Side chains at the interface of a nanobody and ribosomal protein uS19

The starting design is a nanobody of 119 residues, modelled against the small ribosomal subunit protein uS19 from Treponema pallidum. Its three binding loops, CDR1 to CDR3, sit against a largely helical face of the target, while part of its framework lies along the target's N-terminal loop. All structures and binding effects described here are inferred by computation, and none has been measured.

The target sequence: MSRSVKKGPFVDKKLYKRVVEMNKAANQRNKKVIKSYSRCSTIIPEMVGFTISVHNGKSWIPVYITEEFVGHKLGEFSPTRVFRGHSGSDKKVGR

The starting nanobody: EVQLVESGGGVVQPGGSLRLSCAASGFTFSDHTLYWYRQAAGIERELIASIYVNGFAYYVDSVKGRFTISRDNSENTMYLQMNSLRAEDTGLYYCAADDVFDDDSDLYWGQGTLVTVSS

Computed backbone of the complex, before any changes:
């Protein structure tokens, strides 16, 4: 009775709803940006061309979705880090 | 009022082909993720293919390369083209639909169409 039925790769329903809404919009000039907490969602082809800002526990990390990202999880591109006084200043500093 | 009606099942030899249809009514077809499931006797219903709103298709490994899911939103119909059929493909095939915009994720289900692969 309470057996769940598999529906394919996990994609958060709120995220997918938003992707579908934006793909239906007539305005094609704006790049679509979505904020999501769903690190576990699998990237599907409908998301290609979006920038999805994925929360890593501290900040929103913008991720531009390309065809190469399809099949991966969003969290793979929004790593979690805790700053604990190690020698590195921060990750976005190019040296 | 919601209806999903499968058709196209039958008896076929191993290596043969069938095309299943799922005709839908009573809801906005184009706003749904659609699925094919199958159920062999004594086994839980298993997902075999999914098709998303924009036509992205997902297949489980056991049917990948042999089955093709498609949808025709103008006819409110989903299809499953099954090629290179094997005895293990025998079962009752169901279509299902999930409303992308409904917060409740309960599926609508058809009653099934029987596929028998017999040598």
């Amino acid at each position: 009775m309470s057996r769940s039925v598999k529906k394919g790769p996990f994609v958060d329903k709120k995220l997918y709803k938003r992707v579908v809404e934006m793909n239906k919009a007539a305005n094609q000039r704006n790049k679509k940006v979505i904020k999501s907490y769903s690190r576990c969602s699998t990237i599907i082809p409908e998301m290609v061309g979006f920038t999805i800002s994925v929360h890593n526990g501290k900040s929103w990390i913008p991720v531009y979705i390309t065809e190469e990202f399809v099949g991966h999880k969003l969290g793979e591109f929004s790593p979690t880090r805790v700053f604990r006084g190690h020698s590195g200043s921060d990750k976005k500093v190019g040296r | 009022e919601v209806q999903l009606v499968e058709s196209g099942g039958g008896v076929v030899q191993p290596g043969g082909s069938l095309r299943l249809s799922c005709a839908a009514s009573g809801f906005t077809f184009s706003d749904h993720t659609l699925y094919w499931y199958r159920q062999a006797a004594g086994i839980e219903r298993e997902l075999i293919a999914s098709i998303y709103v924009n036509g992205f298709a997902y297949y489980v490994d056991s049917v990948k390369g042999r089955f093709t899911i498609s949808r025709d939103n103008s006819e409110n119909t989903m299809y499953l083209q099954m090629n290179s059929l094997r005895a293990e493909d025998t079962g009752l095939y169901y279509c299902a639909a999930d409303d992308v915009f409904d917060d409740d994720s309960d599926l609508y289900w058809g009653q099934g169409t029987l596929v028998t692969v017999s040598s």

Residues are numbered sequentially along each chain, without an antibody numbering scheme. In the middle of the interface, the binder's Tyr52, Val53, Phe56, Val100 and Phe101 cover a hydrophobic patch formed by target Tyr16, Val20, Ile44 and Pro45. Charged residues surround it. Binder Asp31 forms a salt bridge with target Lys24, binder Asp98 pairs with target Lys7 and Lys13, and binder Asn54 rests against target Glu46.

Every substitution below is in the nanobody. Each variant is made from, and compared with, the best design so far, called the template.

What happens when Tyr35 goes to Trp, Tyr52 to Met and Asn54 to Ala? Predicted affinity is lower. In CDR2, Met52 still reaches target Tyr16 and Ile44, and Ala54 keeps the backbone hydrogen bond to target Glu46. In CDR1, however, Trp35 loses the tyrosine's contact with target Lys7, and the framework trades contacts at target Val5 and Lys6 for new ones at Arg3. The larger ring may displace that loop, though its effect cannot be separated from the other two.

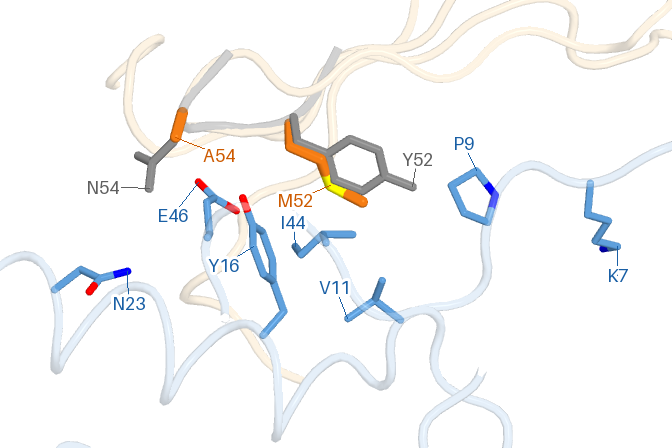
Tyr52 to Met and Asn54 to Ala near target Tyr16, Ile44 and Glu46, with old side chains in gray, new ones in orange and target residues in blue. These views use one predicted model apiece and draw its polar contacts as dashes; the text goes by what most predictions agree on, which may be fewer bonds.

How does the design respond to Ser50 to Tyr with Val100 to Tyr? Its predicted affinity is much lower. In the template, Ser50 hydrogen bonds to the backbone of target Lys7, and Val100 fits against target Tyr16, Lys17 and Val20. The variant cannot be placed reliably on the target, so its contacts are unknown, but a tyrosine ring may be too large for one or both spaces.

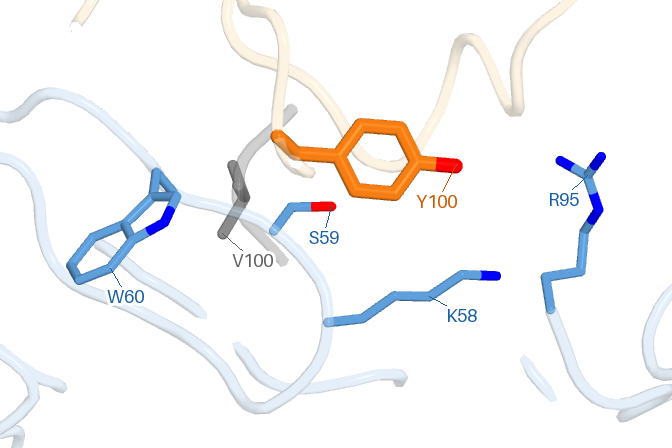
Val100 to Tyr, with the old binder laid onto the new pose and target Lys58, Ser59, Trp60 and Arg95 drawn.

What about Asn54 to His and Asp98 to Thr? This pair also gives much lower predicted affinity, with no dependable binding geometry. Threonine has no charge with which to replace the salt bridges from CDR3 to target Lys7 and Lys13, a plausible cause. Histidine also brings a ring to the position beside target Glu46.

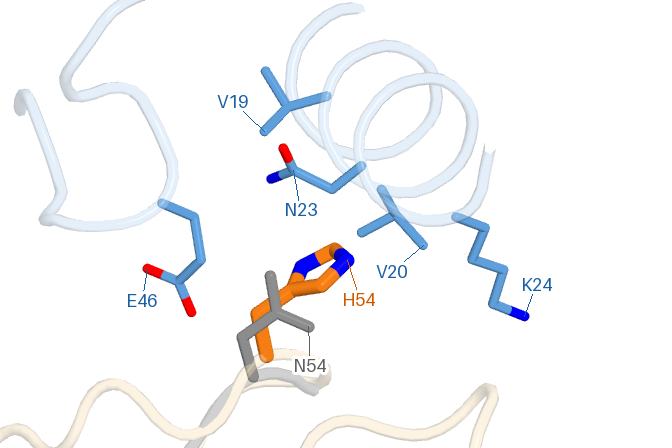
Asn54 to His, shown with target Val20, Asn23, Lys24 and Glu46.

What comes of Asn54 to Ser together with Ser105 to Asp? Predicted affinity is higher, and this variant becomes the template. Ser54 retains the backbone hydrogen bond to target Glu46 and adds one from its hydroxyl, a good donor for a carboxylate. In CDR3, where Ser105 only grazed target Lys13, Asp105 makes a backbone hydrogen bond to target Lys7, and neighbouring Asp104 gains one to target Lys13. Either loop could account for the gain.

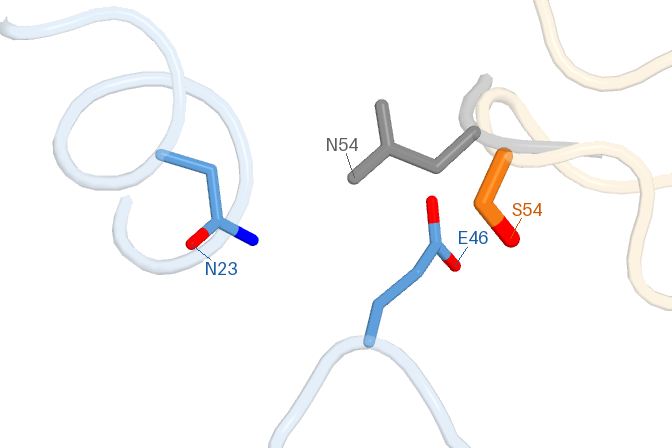
Asn54 to Ser beside target Asn23 and Glu46.

Where do Phe56 to Tyr and Asp104 to Ser lead? They lead to lower predicted affinity, although both positions keep their contacts: the ring lies on target Ile44 and Pro45, and Ser104 has the backbone hydrogen bond to target Lys13. The cost may be indirect, since binder Ser54 loses its side-chain bond to target Glu46 and binder Phe101 leaves target Lys17.

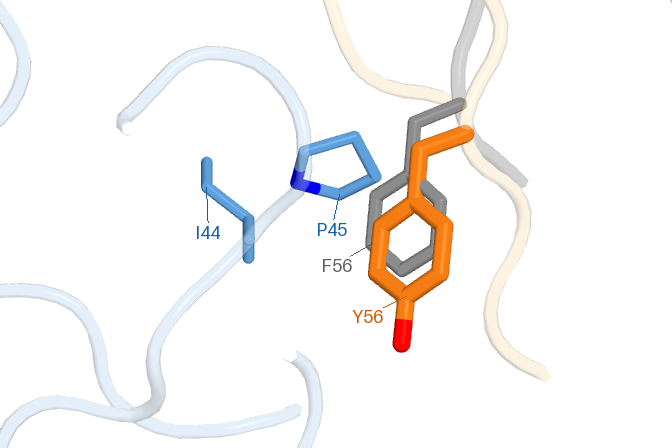
Phe56 to Tyr with target Ile44 and Pro45.

What if Val53 goes to Pro, Phe56 to Leu and Asp105 to Ser? Predicted affinity is far lower, and the model finds no convincing complex. Val53 touches target Tyr16 and hydrogen bonds to it through the backbone. Proline lacks an amide hydrogen and restricts the backbone, so it could distort this arrangement, while leucine offers target Ile44 and Pro45 less surface than a ring does.

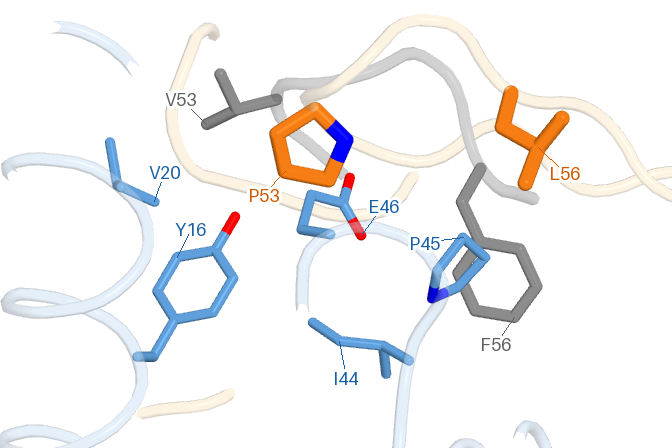
Val53 to Pro and Phe56 to Leu, with target Tyr16, Val20, Ile44 and Pro45.

How do Val53 to Lys and Leu107 to Asp fare? Here too the predicted affinity is much lower and the placement uncertain. Both replace a hydrophobic contact with a charge, at target Tyr16 and Lys7 respectively. An aspartate near a lysine might seem attractive, but much of a lysine is hydrocarbon, and partly burying a charge is costly unless it finds a well-placed partner.

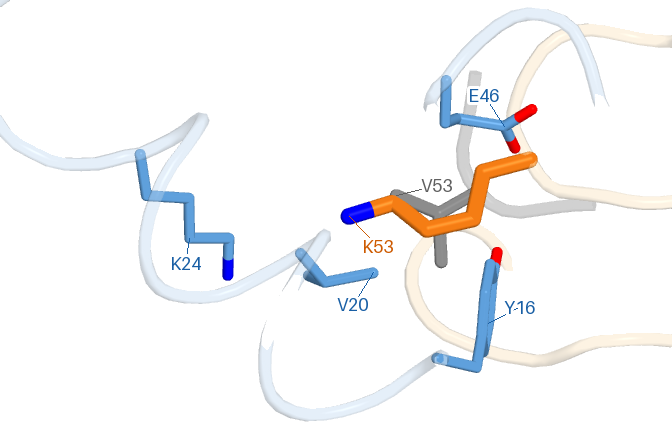
Val53 to Lys among target Tyr16, Val20, Lys24 and Glu46.

What is the effect of Tyr35 to Trp, Asp98 to Gln and Asp99 to Glu? The result is far lower predicted affinity, without a trustworthy structure. The original residues all engage target Lys7 or Lys13. Glutamine can hydrogen bond but cannot form a salt bridge, and Trp35 has already appeared in a variant that lost contact with target Lys7, so several causes are possible.

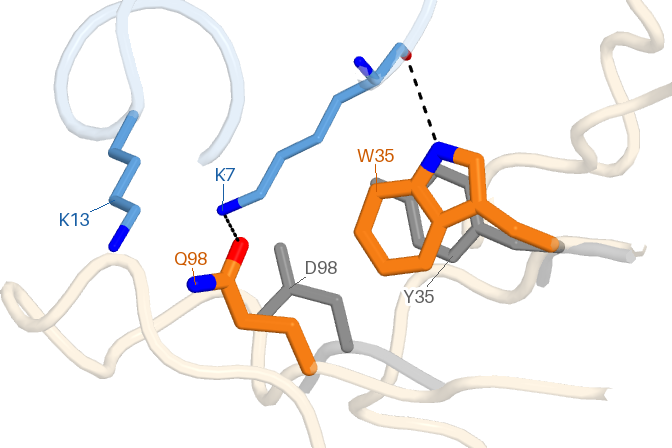
Asp98 to Gln and Tyr35 to Trp, with target Lys7 and Lys13.

And Asp99 to Trp, Phe101 to Gln and Asp105 to Glu, all in CDR3? Predicted affinity is again much lower. In the template, Phe101 spreads across target Lys17, Val20, Glu21 and Lys24, while the two aspartates make backbone hydrogen bonds to target Lys13 and Lys7. The variant's position is unresolved, but removing one ring and inserting a larger one nearby may reshape the loop.

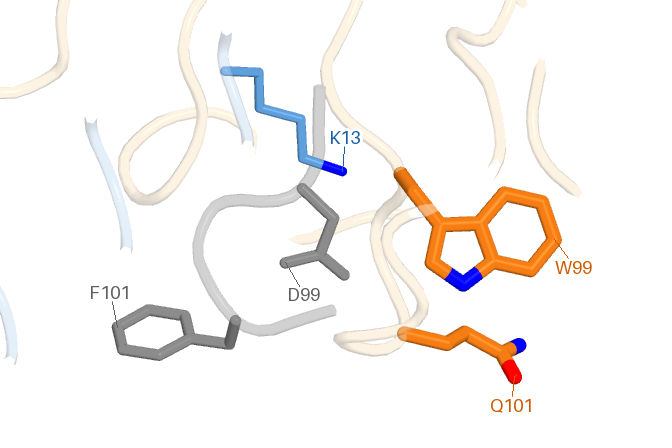
Phe101 to Gln and Asp99 to Trp with target Lys13, the old binder overlaid on the new pose.

What follows from returning Ser54 to Asn while changing Phe101 to Glu? Predicted affinity is much lower, and no clear binding mode emerges. The first substitution removes the hydroxyl that bonds to target Glu46. The second puts a negative charge where the ring lay against target Val20 and Glu21, probably a poor match for both a hydrophobic and an acidic neighbour.

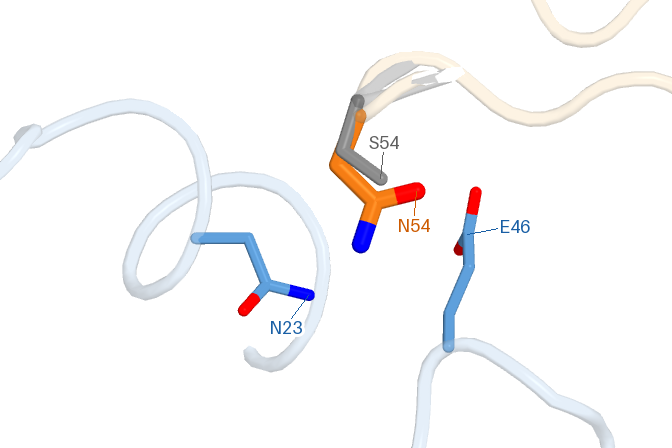
Ser54 to Asn with target Asn23 and Glu46, the old binder superimposed on the new pose.

How does a variant with Val53 to Pro, Phe56 to Leu and Asp98 to Arg compare? It has far lower predicted affinity and no reliable placement. It repeats the earlier changes facing target Tyr16, Ile44 and Pro45, and reverses the charge that paired with target Lys7 and Lys13. Repulsion is plausible, though the CDR2 pair might be enough by itself.

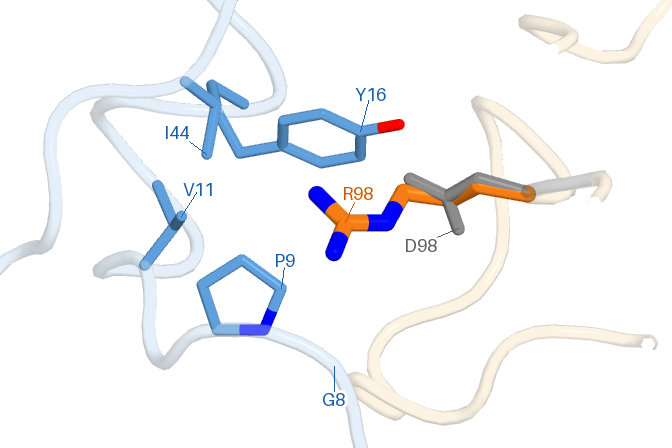
Asp98 to Arg, with the old binder laid onto the new pose and target Pro9, Val11, Tyr16 and Ile44 drawn.

What do Ser54 to Lys and Val100 to Asp do? They leave predicted affinity much lower. Lysine could in principle pair with target Glu46 in place of the serine's hydrogen bond, but the model is too uncertain to show it. Aspartate, which prefers water, likely suits the valine's site against target Tyr16 and Val20 poorly.

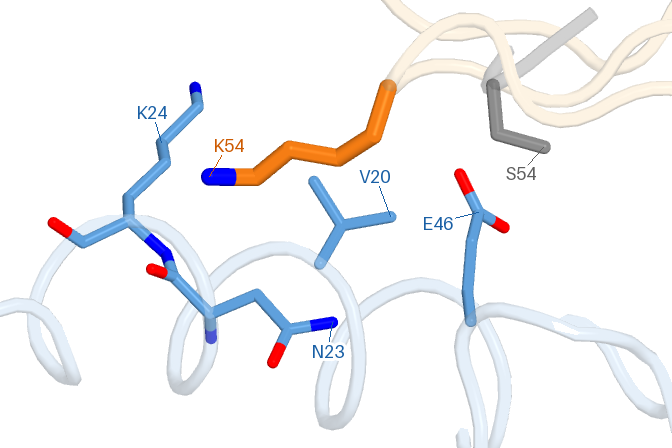
Ser54 to Lys, shown with target Val20, Asn23, Lys24 and Glu46.

What happens with Ser54 to Leu, Asp102 to Ser and Asp104 to Ser? Predicted affinity is higher, and all three pass into the template. Leu54 gives up the hydroxyl bond to target Glu46 but keeps the backbone bond and reaches target Asn23. Binder Gly55 and Phe56 now make backbone hydrogen bonds to that glutamate too.

In CDR3, Ser104 keeps its backbone bond to target Lys13, while Ser102 loses its own and binder Asp103 loses a salt bridge to target Lys17. One reading is that a closer fit of CDR2 outweighs these losses, although no substitution is tested alone.

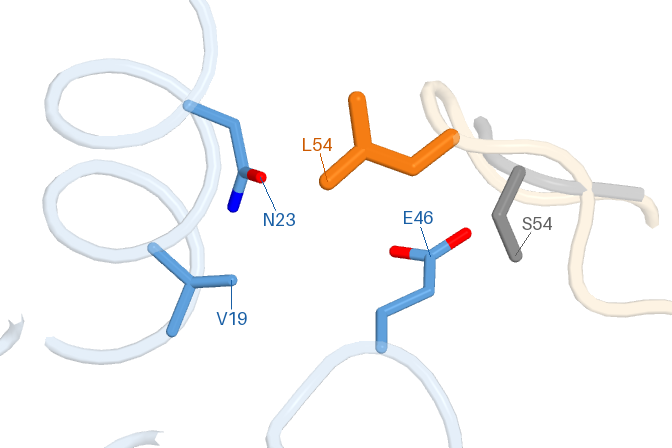
Ser54 to Leu beside target Val19, Asn23 and Glu46.

What about Asp31 to Trp combined with Tyr52 to Ile? Predicted affinity is far lower, and the complex is poorly defined. Tryptophan cannot reproduce the salt bridge from CDR1 to target Lys24, and the short, branched isoleucine may not span target Tyr16 and Ile44 as the ring does.

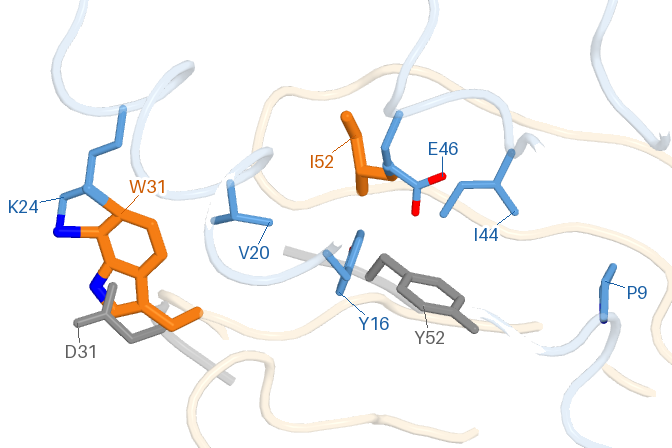
Tyr52 to Ile and Asp31 to Trp, with target Tyr16, Lys24 and Ile44.

How does the template take Asp31 to Gln and Leu54 to Ser? Its predicted affinity becomes much lower, this time with an interpretable structure. Gln31 only brushes target Lys24. Ser54 recovers its side-chain bond to target Glu46, but the backbone bonds from binder Gly55 and Phe56 disappear. Both losses may matter, and new contacts with target Arg3 and Val5 apparently do not compensate.

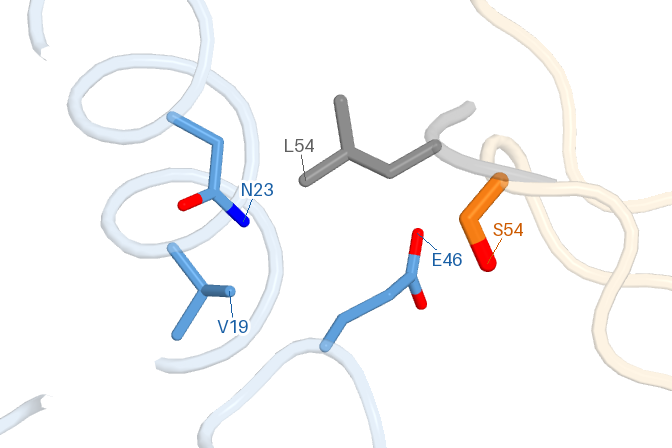
Leu54 to Ser beside target Val19, Asn23 and Glu46.

Where do Thr33 to Ile and Tyr52 to Trp leave the design? Predicted affinity is higher, making this the new template. In CDR1, Thr33 hardly reached target Tyr16, whereas Ile33 rests against it. Trp52 holds on to target Tyr16 and Ile44 and extends to Val11. Together they seem to cover the hydrophobic patch more fully, even as binder Ser104 loses its bond to target Lys13.

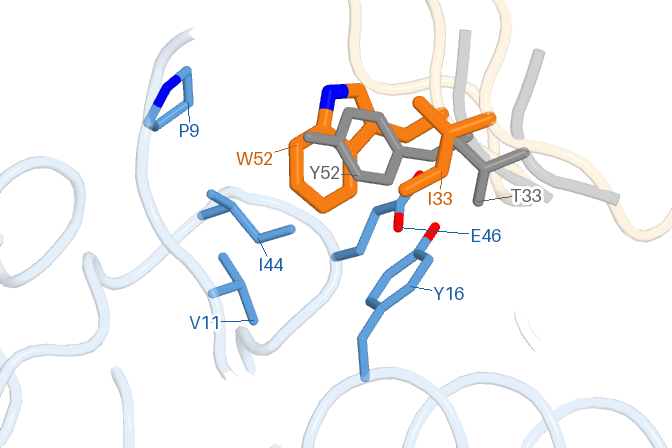
Tyr52 to Trp and Thr33 to Ile, with target Val11, Tyr16 and Ile44.

What if Trp52 goes to Lys, Asp98 to Glu and Phe101 to Asn? The variant has lower predicted affinity. Lys52 still lies against target Tyr16 and Ile44 but misses Val11, and Asn101 retains only a glancing contact with target Lys17. Glu98 forms salt bridges with both target Lys7 and Lys13, where the template's aspartate now reaches only the latter. Lost hydrophobic contact therefore seems the likelier explanation.

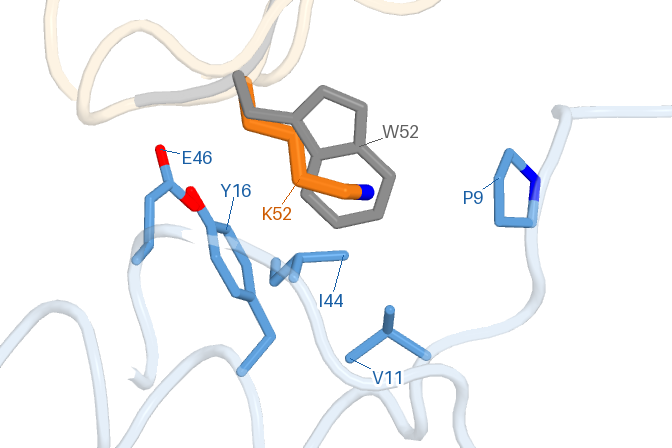
Trp52 to Lys, shown with target Val11, Tyr16 and Ile44.

What results from Thr28 to Ile and Trp52 to Phe? Predicted affinity is about the same, so the template stays. Position 28 in CDR1 makes no lasting contact in either form. Phe52 covers target Tyr16 and Ile44 without reaching Val11, suggesting that this extra reach is dispensable. Elsewhere, binder Tyr35 and Tyr37 release the target's N-terminal loop while binder Ser102 and Ser104 gain backbone bonds to target Lys13, changes that may offset each other.

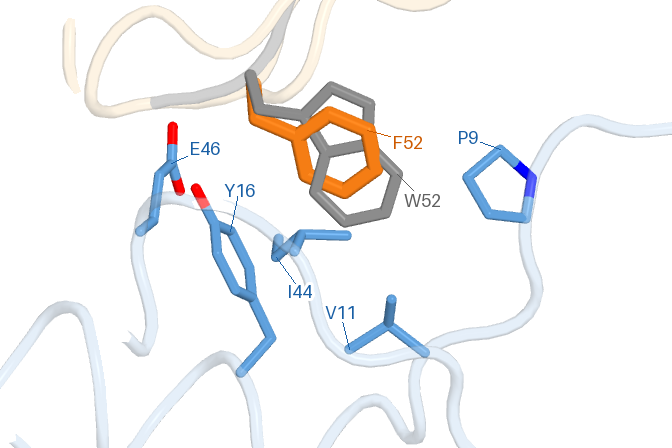
Trp52 to Phe among target Pro9, Val11, Tyr16 and Ile44.

How do Val53 to Asn and Phe56 to Trp compare with the template? Predicted affinity is essentially unchanged, and neither is carried forward. Asn53 preserves the valine's contacts with target Tyr16 and Val20, including the backbone hydrogen bond. Trp56 loses target Pro9 but still covers Ile44, Pro45 and Glu46, so CDR2 appears to work much as before.

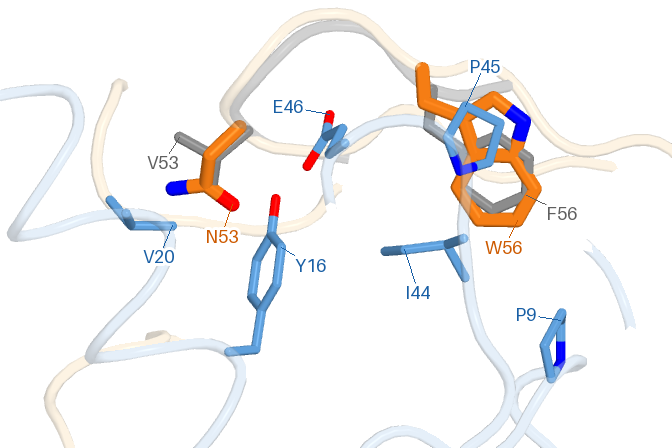
Phe56 to Trp and Val53 to Asn, with target Tyr16, Val20, Ile44, Pro45 and Glu46.

The best design overall is the template that acquired Ile33 and Trp52. It differs from the start by Thr33 to Ile, Tyr52 to Trp, Asn54 to Leu, Asp102 to Ser, Asp104 to Ser and Ser105 to Asp. Its predicted affinity is much higher than the starting design's, and its interface is modelled with confidence.

Its sequence: EVQLVESGGGVVQPGGSLRLSCAASGFTFSDHILYWYRQAAGIERELIASIWVLGFAYYVDSVKGRFTISRDNSENTMYLQMNSLRAEDTGLYYCAADDVFSDSDDLYWGQGTLVTVSS

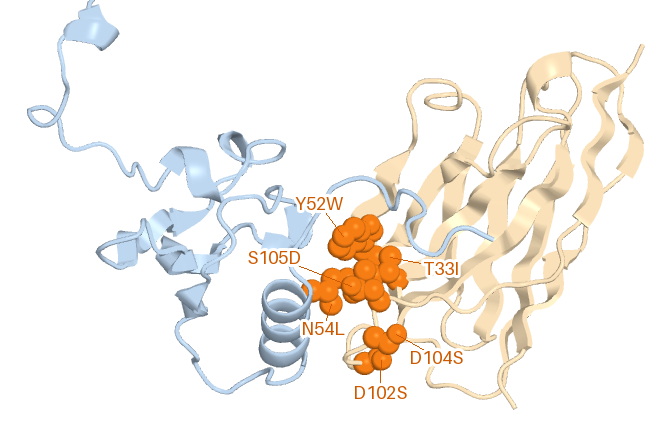
The whole final complex, with the target in pale blue, the binder in pale orange and side chains that differ from the start as orange spheres.

Because substitutions always come in groups, preferences at single positions remain inferences. The predictions favor broad hydrophobic cover of target Tyr16, Val20, Ile44 and Pro45. On the binder, that means Ile at 33, an aromatic ring at 52 (Trp or Phe), Phe or Trp at 56, a compact Val at 100 and Phe at 101. Position 53 accepts Val or Asn with its backbone bond intact, and Leu at 54 accompanies a CDR2 backbone that hydrogen bonds closely to target Glu46.

Around that patch, the predictions favor acidic residues at binder positions 31 and 98, facing target Lys24 and Lys13, with Tyr35, Asp105 and Leu107 retained against target Lys7. Placement seems to matter more than total charge, since the best design does without the aspartates at 102 and 104. The changes to avoid are those that accompany much lower predicted affinity, chiefly loss of the acid at 31 or 98, proline at 53, tyrosine at 50 or 100, and charges in place of the hydrophobic side chains at 53, 100, 101 and 107.